# Mutating a minibinder against the endonuclease VapC

The target was the tRNA(fMet)-specific endonuclease VapC from Methanobacteriaceae.

Target sequence: MIFLDASFLVALFVENDDYHEMAVKYVPEIINEEKVISKLTIAETITMLSTSLETKEIREIYNNLYENFTVIEDTDYFNDAMKVFVRYDATLSFFDSMYMYIMLMRDIYKIASFDSHFENKDKIIRVPNLPKNMKLRKR

Starting binder sequence: SEEEEDLKGLSGLQRFWLRIFQYVVRKNGLSLEVAREFVRKNGAPTGLKEVLKFMEYLEEVKMRLQ

Predicted starting complex, target first:
């Protein structure tokens, strides 16, 4: 089981994203794993895509996310995500805080992400590994 | 490149999913013609189910080349 965050999904769908090739290469590695996102992941991804892609293409990606991934209903987790957000003193976004909570509750230890905020987090393995000359995205 | 030529005329999502096919073929040391034949028979890929089906097909191709 693996959680995919918005940074990974944007890298997949945006050809000129700095992490595109690494995201594409990683999909076959996880083809047989259950791939988990949440409703907030969809919202964050769609918002990020609006700077790079046309609305017709974004609409197709929106449907493709529901078709290809397990979408967690996160409506009831907002209070728990807020507790995580406070615990990290807002060094994670509220989105990242929700993803960490879902991962904890579902015993998911891997996150596909290019966000530096998931590097060196207890009980979390950020994937894929980057080449030595490449840095994670900082927010 | 051959990879860029194969992407011509595809939708954005079809281009994305076909890039995964191209990578998987190259990772297995196979010709891009394997991906072209699969696409001719099955249509351009639109999701993870087509990627899984293609990876299963590649295992069959590899076994025949042994």
């Amino acid at each position: 089981m693996i959680f995919l965050d918005a940074s990974f999904l944007v890298a997949l769908f945006v050809e000129n994203d700095d992490y595109h090739e690494m995201a594409v290469k990683y999909v076959p590695e996880i083809i047989n794993e259950e791939k988990v996102i949440s409703k907030l992941t969809i919202a964050e991804t769609i918002t990020m895509l609006s700077t790079s892609l046309e609305t017709k293409e974004i609409r197709e990606i929106y449907n493709n996310l529901y078709e290809n991934f397990t979408v967690i209903e996160d409506t009831d987790y907002f209070n728990d995500a807020m507790k995580v957000f406070v615990r990290y003193d807002a060094t994670l976004s509220f989105f990242d805080s929700m993803y960490m909570y879902i991962m904890l509750m579902r015993d998911i230890y891997k996150i596909a992400s290019f966000d530096s905020h998931f590097e060196n987090k207890d009980k979390i393995i950020r994937v894929p590994n980057l080449p030595k000359n490449m840095k994670l995205r900082k927010r | 490149s051959e990879e860029e030529e194969d992407l011509k005329g595809l939708s954005g999502l079809q281009r994305f999913w076909l890039r995964i096919f191209q990578y998987v073929v190259r990772k297995n040391g196979l010709s891009l013609e394997v991906a072209r034949e699969f696409v001719r028979k099955n249509g351009a890929p639109t999701g993870l189910k087509e990627v899984l089906k293609f990876m299963e097909y590649l295992e069959e191709v590899k076994m025949r080349l042994q």

All structures and effects on binding were computed, and none was measured in an experiment.

## G to T at position 47, L to Y at position 52

Predicted binding was weaker with these mutations than for the starting design, which remained the running best. The binder's loop residue G47 had grazed target N68, while L52 in helix 4 had rested on target I31. Both replacements added bulk, but the variant could not be placed reliably, so crowding was only a possible explanation.

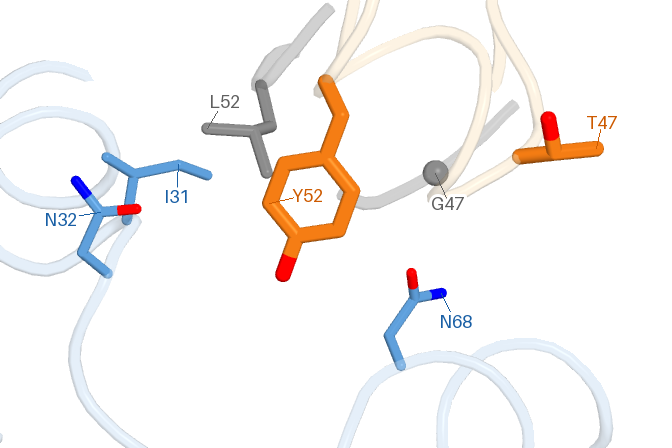
G to T at position 47 and L to Y at position 52, overlaid on the earlier pose, with old side chains gray, new ones orange and target I31, N32 and N68 blue. Here and below, any dashes link polar atoms that lie close in one sampled model; the text counts only contacts that most of the models share.

## R to D at position 15, W to T at position 17

Computed binding went down with this pair in helix 2. Binder R15 had formed a salt bridge with target E15, and W17 had leaned on target N68. No dependable complex emerged, although repulsion between acids or loss of the large aromatic ring could have contributed.

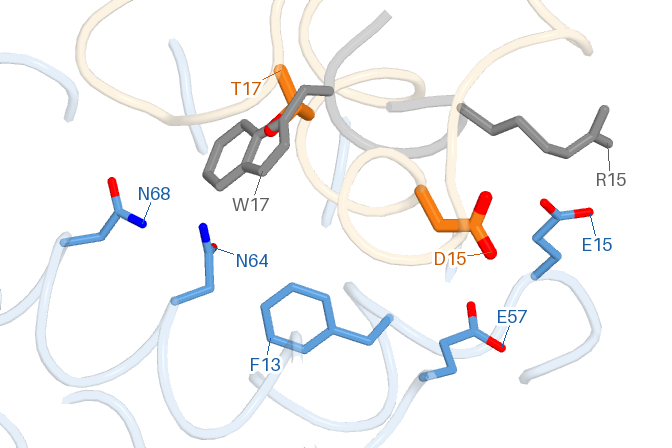
R to D at position 15 and W to T at position 17, overlaid on the earlier pose near target F13, E15 and N68.

## F to N at position 16, V to A at position 51

This variant came out about level with the running best in the prediction and was not kept. Binder F16 had nestled against target L12, F13 and V24, whereas N16 hydrogen-bonded to the backbone of target F13. The shorter A51 only brushed target I31, against which V51 had packed. New nonpolar contacts from binder W17 and I20 may have offset these losses.

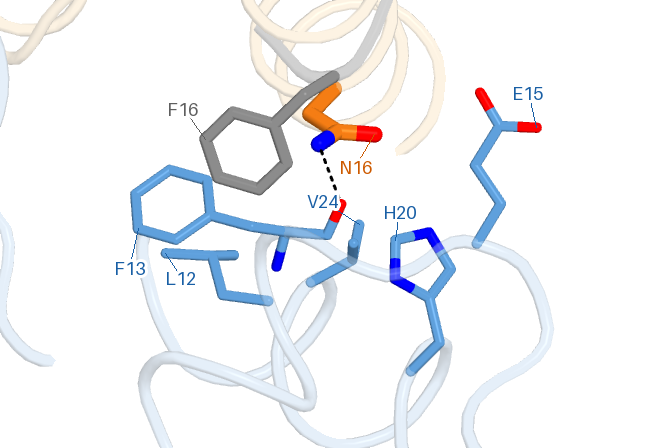
F to N at position 16, beside target L12, F13 and V24.

## R to L at position 15, K to E at position 27

Predicted binding hardly changed, and the starting design stayed. The salt bridges from binder R15 to target E15 and from binder K27 to target E29 disappeared, and neither replacement found a lasting partner. These charge pairs apparently contributed little here, perhaps because water competes well for charged groups.

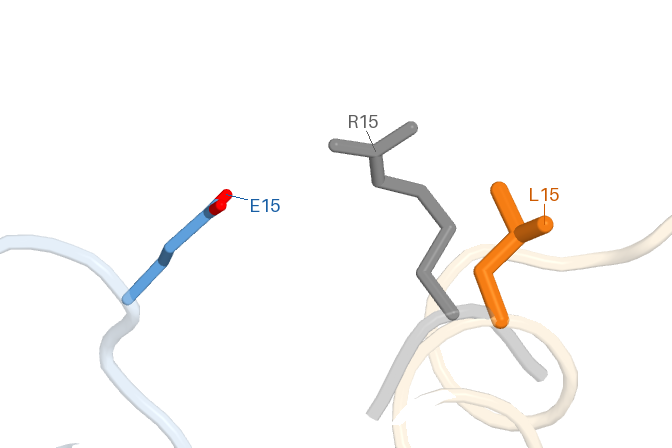
R to L at position 15, near target E15.

## K to R at position 27, V to E at position 51

These mutations were predicted to impair binding and were dropped. The variant's placement was uncertain, but arginine preserved the charge that had paired with target E29. The likelier cause was therefore binder E51, which put an acid where valine had met the hydrophobic target I31.

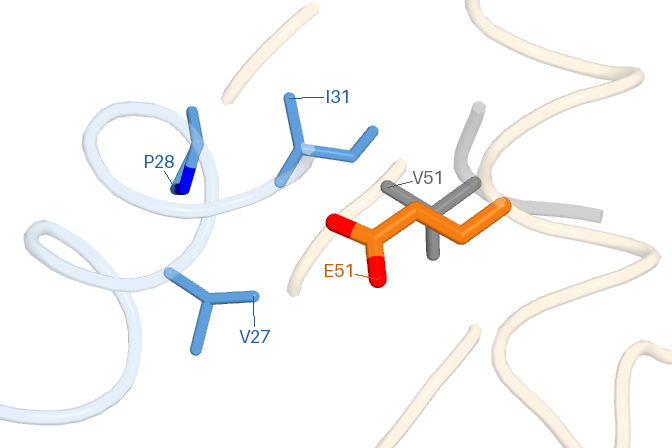
V to E at position 51, with target V27, P28 and I31.

## R to Y at position 19, L to T at position 52

The variant came out behind the running best in the prediction. Binder R19 had lain against target E15 in a salt bridge, and L52 had touched target I31. Tyrosine lacked the charge and threonine had less reach, but without a trustworthy model of the complex, neither could be singled out.

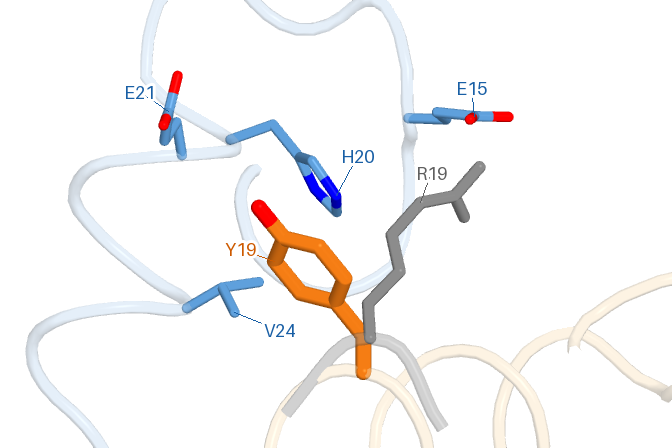
R to Y at position 19, with target E15, H20, E21 and V24.

## L to N at position 13, Y to D at position 23

Computed binding fell, leaving the running best unchanged. In helix 2, binder L13 had contacted target F13 and N64, and Y23 had covered target K25 and P28. The new contacts could not be established. One possibility was that a short, charged aspartate substituted poorly for an aromatic ring lying against proline.

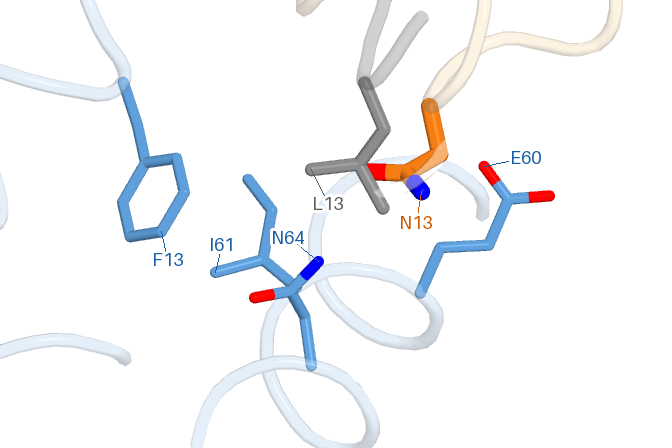
L to N at position 13, among target F13, E60, I61 and N64.

## I to V at position 20, T to Q at position 46

The prediction showed essentially no change in binding, so the pair was set aside. Binder V20 reached target V27 and P28 as isoleucine had. Loop residue Q46 kept the hydrogen bond to target N64, which came from the binder's backbone and so probably depended little on the side chain.

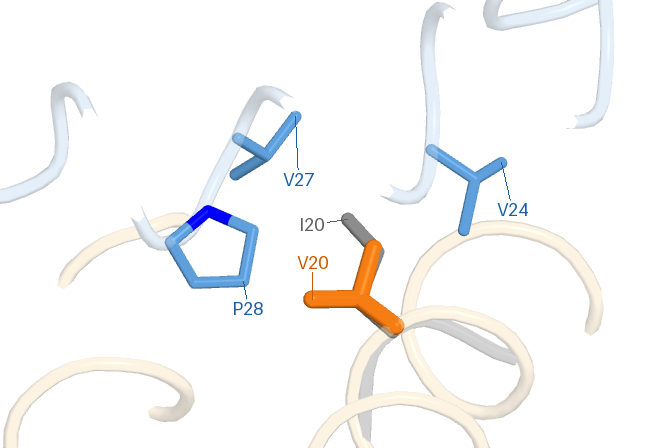
I to V at position 20, facing target V24, V27 and P28.

## L to D at position 13, L to R at position 48

Predicted binding weakened, and neither mutation was retained. Binder L48 in helix 4 had sat among target I31, K35, N68 and F69, while L13 had met target F13 and N64. No reliable arrangement was found for the variant. Placing charges against these largely nonpolar surfaces plausibly carried a cost, since charged groups resist losing their surrounding water.

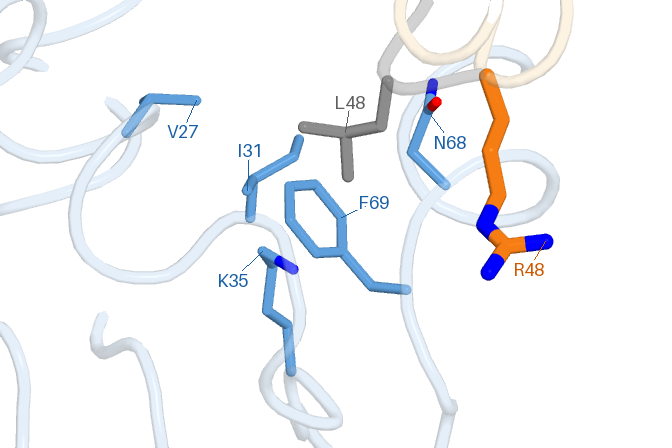
L to R at position 48, overlaid on the earlier pose among target V27, I31, K35, N68 and F69.

## K to R at position 27, L to F at position 48

Computed binding went up sharply, and this variant became the running best. Binder F48 kept leucine's contacts, including the backbone hydrogen bond to target N68, and also reached target V27. Binder R27 retained the salt bridge to target E29 and settled against target P28, which binder I20 and V24 no longer touched. The backbone of binder T46 gained a hydrogen bond to target N68.

The larger aromatic ring may have filled its hydrophobic site more completely, though its effect could not be separated from that of the arginine.

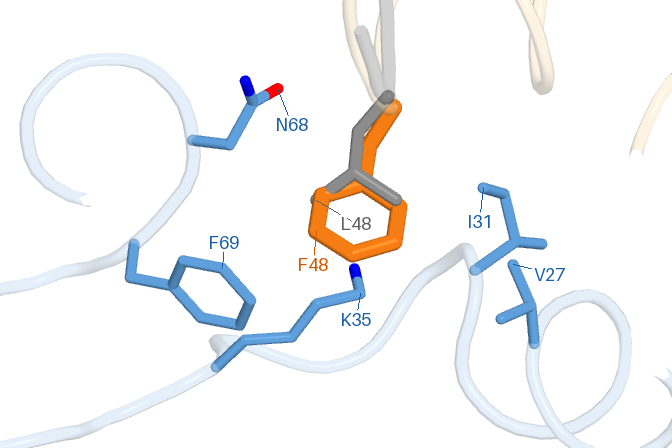
L to F at position 48, surrounded by target V27, I31, K35, N68 and F69.

## R to E at position 27, L to F at position 52

Against the new running best, predicted binding was weaker. Binder E27 lost arginine's packing against target P28 and its salt bridge to target E29. Binder F52 kept target I31 and added N32. Glutamate at position 27 had been tolerated earlier in place of lysine, so either arginine had more to lose or the ring at position 52 fitted poorly.

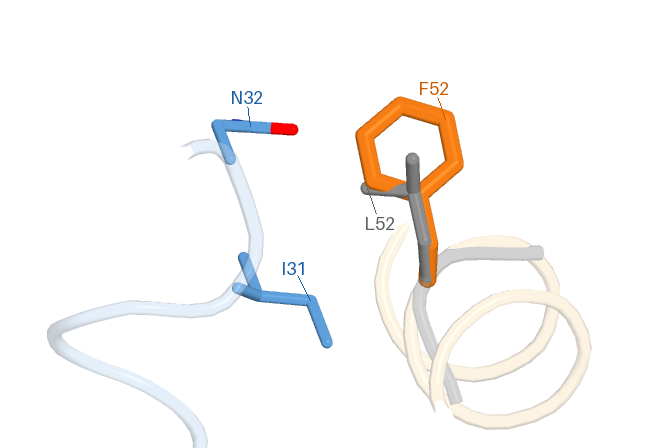
L to F at position 52, next to target I31 and N32.

## L to F at position 13, F to I at position 48

This pair came out far behind in the prediction and was discarded. Binder L13 had fitted against target F13, E60 and N64, and F48 had spanned the site between target V27 and F69. The variant had no well-defined bound position. A smaller, branched isoleucine may have underfilled that site, and a ring at position 13 may have crowded its neighbours.

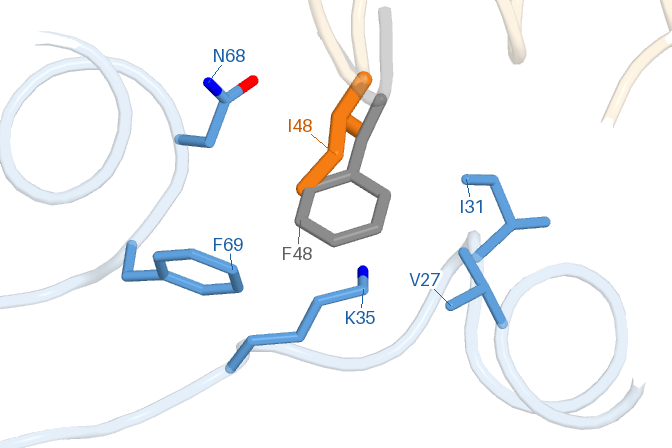
F to I at position 48, with target V27, I31, K35, N68 and F69.

## L to K at position 13, R to H at position 19

Computed binding dropped steeply, so the running best stood. Binder K13 abandoned leucine's packing for a salt bridge with target E67. Binder H19 exchanged the salt bridge to target E15 for contact with target H20 and V24 and a hydrogen bond to target E21. Binder W17 also lost a hydrogen bond to target N64. The new interactions apparently did not repay those given up.

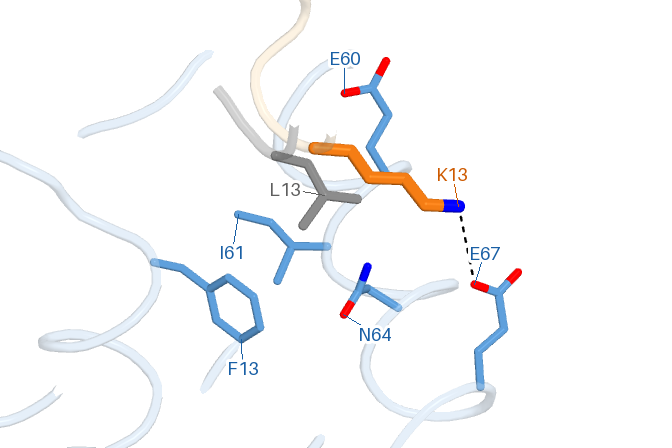
L to K at position 13, near target F13, E60, N64 and E67.

## I to V at position 20, L to K at position 52

Together these mutations were predicted to improve binding, and both entered the running best. Binder V20 held on to target V27 but lost target V24. Binder K52 still lay along target I31 and added a hydrogen bond to target N32. Since valine had appeared earlier in a neutral pair, lysine was the likelier contributor, its hydrocarbon stem suiting isoleucine and its amino tip suiting asparagine.

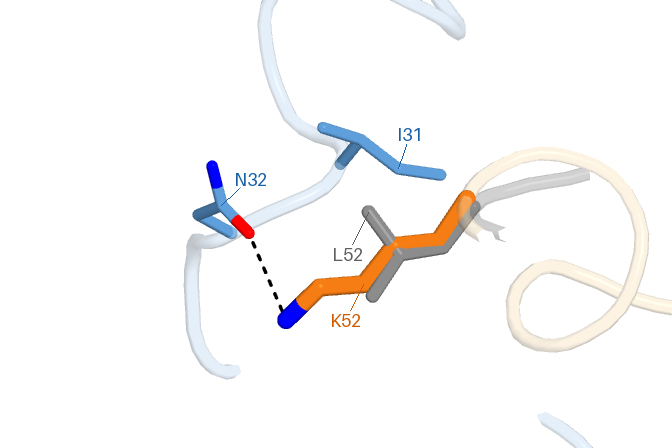
L to K at position 52, alongside target I31 and N32.

## G to I at position 12, F to A at position 16

Predicted binding was stronger, making this variant the running best. Binder G12 in helix 2 had offered a backbone hydrogen bond to target E57, whereas I12 packed against target L53 and E57. Binder A16 kept target F13 but gave up target L12, V24 and V27.

Meanwhile, binder W17 gained contact with target L12 and F13, and R19 with target H20. Removing the ring at position 16 may have made room for the neighbouring tryptophan while isoleucine extended the interface.

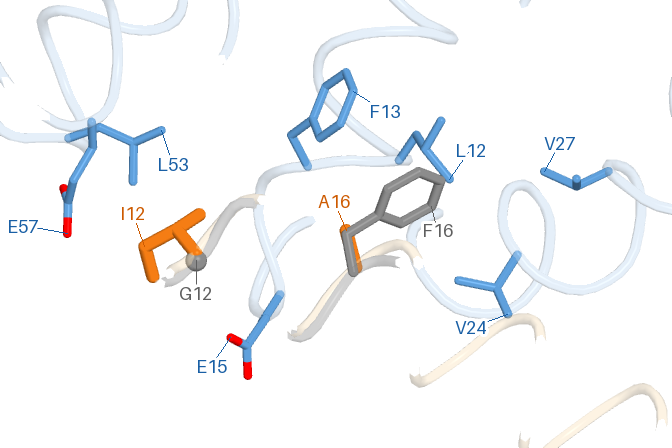
G to I at position 12 and F to A at position 16, with target L12, F13, V24, L53 and E57.

## R to K at position 19, F to E at position 48

Computed binding went down, and the pair was not carried forward. Binder K19 preserved arginine's contacts and added a hydrogen bond to target H20. Binder E48 formed a salt bridge with target K35 but no longer reached target V27 or I30. This suggested that hydrophobic filling at position 48 was worth more than a charge pair.

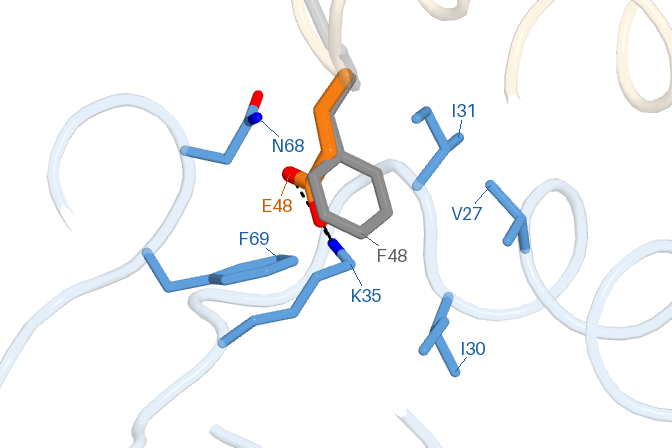
F to E at position 48, amid target V27, I30, I31, K35 and F69.

## R to Y at position 15, V to L at position 20

In the prediction, this variant fell behind the running best. Binder Y15 replaced the salt bridge to target E15 with packing and a hydrogen bond, while L20 touched target V24 and V27 as valine had. Elsewhere, binder R19 lost its own bridge to target E15 and its contact with target H20, and W17 shifted from target L12 toward N64 and N68. The bulkier replacements may have disturbed their neighbours.

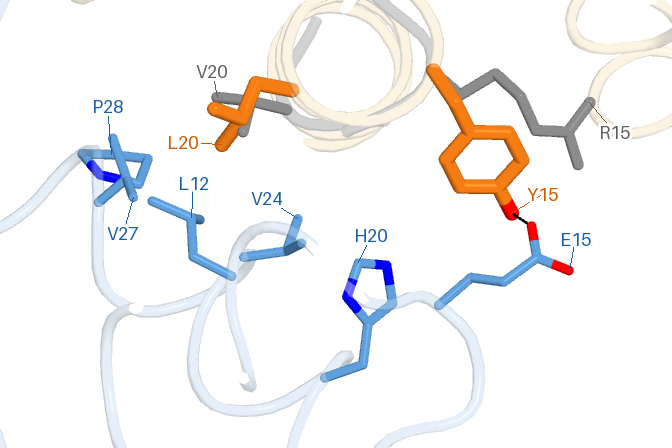
R to Y at position 15 and V to L at position 20, with target E15, H20, V24 and V27.

## L to N at position 13, R to K at position 15

Computed binding stayed about the same, and the running best was retained. Binder N13 lost target F13 but remained against target E60 and N64, hydrogen-bonding to the backbone of E60. Binder K15 did not maintain the salt bridge to target E15. Added packing from binder I12 onto target E60 and I61 may have helped compensate.

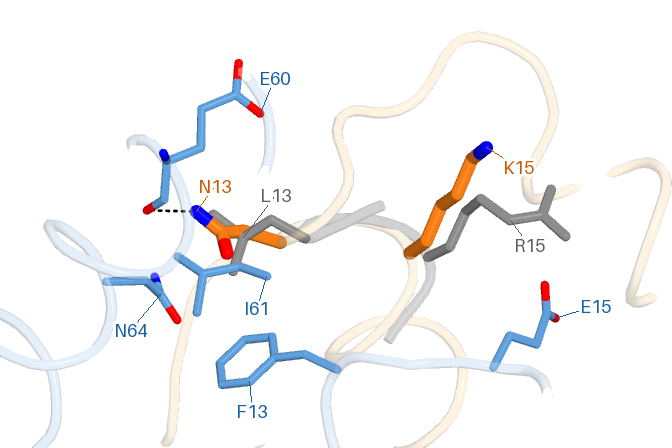
L to N at position 13 and R to K at position 15, near target F13, E15, E60 and N64.

## L to P at position 13, W to F at position 17

These mutations made little difference to predicted binding and were not adopted. Binder P13 kept leucine's partners and added target I61. Binder F17 stayed against target F13 but lost target L12 and the hydrogen bond to target N64. Binder A16 picked up target L12, so redistributed packing may have balanced the losses.

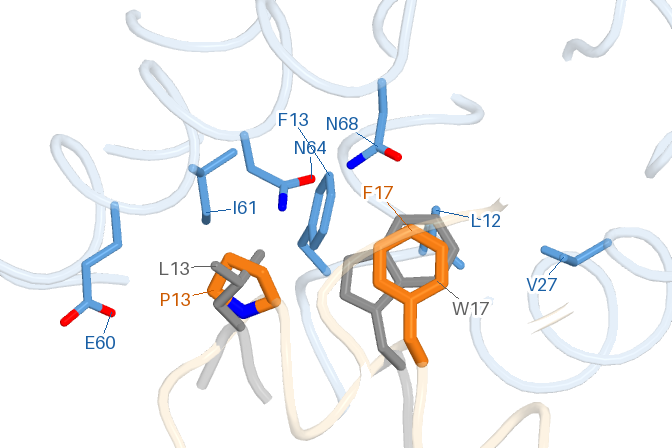
L to P at position 13 and W to F at position 17, with target L12, F13, E60, I61 and N64.

## The overall best design

Final binder sequence: SEEEEDLKGLSILQRAWLRVFQYVVRRNGLSLEVAREFVRKNGAPTGFKEVKKFMEYLEEVKMRLQ

This design carried G to I at position 12, F to A at position 16, I to V at position 20, K to R at position 27, L to F at position 48 and L to K at position 52. Its predicted binding was far stronger than that of the starting design, and its interface was modelled with confidence.

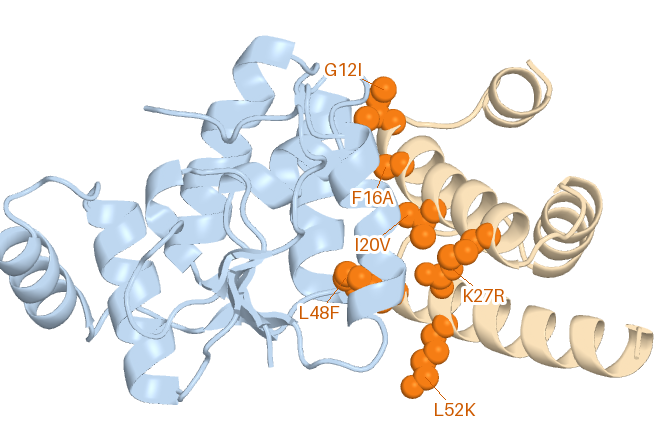
The whole final complex, with the target pale blue, the binder pale orange and side chains that differ from the start as orange spheres.

## What this target wants from a binder

In binder helix 4, the predictions favored phenylalanine at position 48, seated among target V27, I30, I31, K35, N68 and F69. Nonpolar V51 and M55 covered target I31, and K52 combined packing there with a hydrogen bond to target N32. The binder's backbone at positions 46 and 48 supplied further hydrogen bonds.

In helix 2, they favored hydrophobic I12 paired with small A16, an uncharged residue at position 13 and an aromatic ring at position 17. Compact V20 and aromatic Y23 lined the target helix from V24 to P28. Binder R19 and R27 each combined packing with a salt bridge, to target E15 and E29 respectively, whereas the bridge from position 15 appeared dispensable.

The predictions disfavored variants with charges at binder positions 13 or 48, acids at 23 or 51, isoleucine at 48, or aromatic rings at 52. Because mutations came in pairs, these individual preferences remained inferences. New salt bridges did not rescue predicted binding when they came at the expense of hydrophobic packing.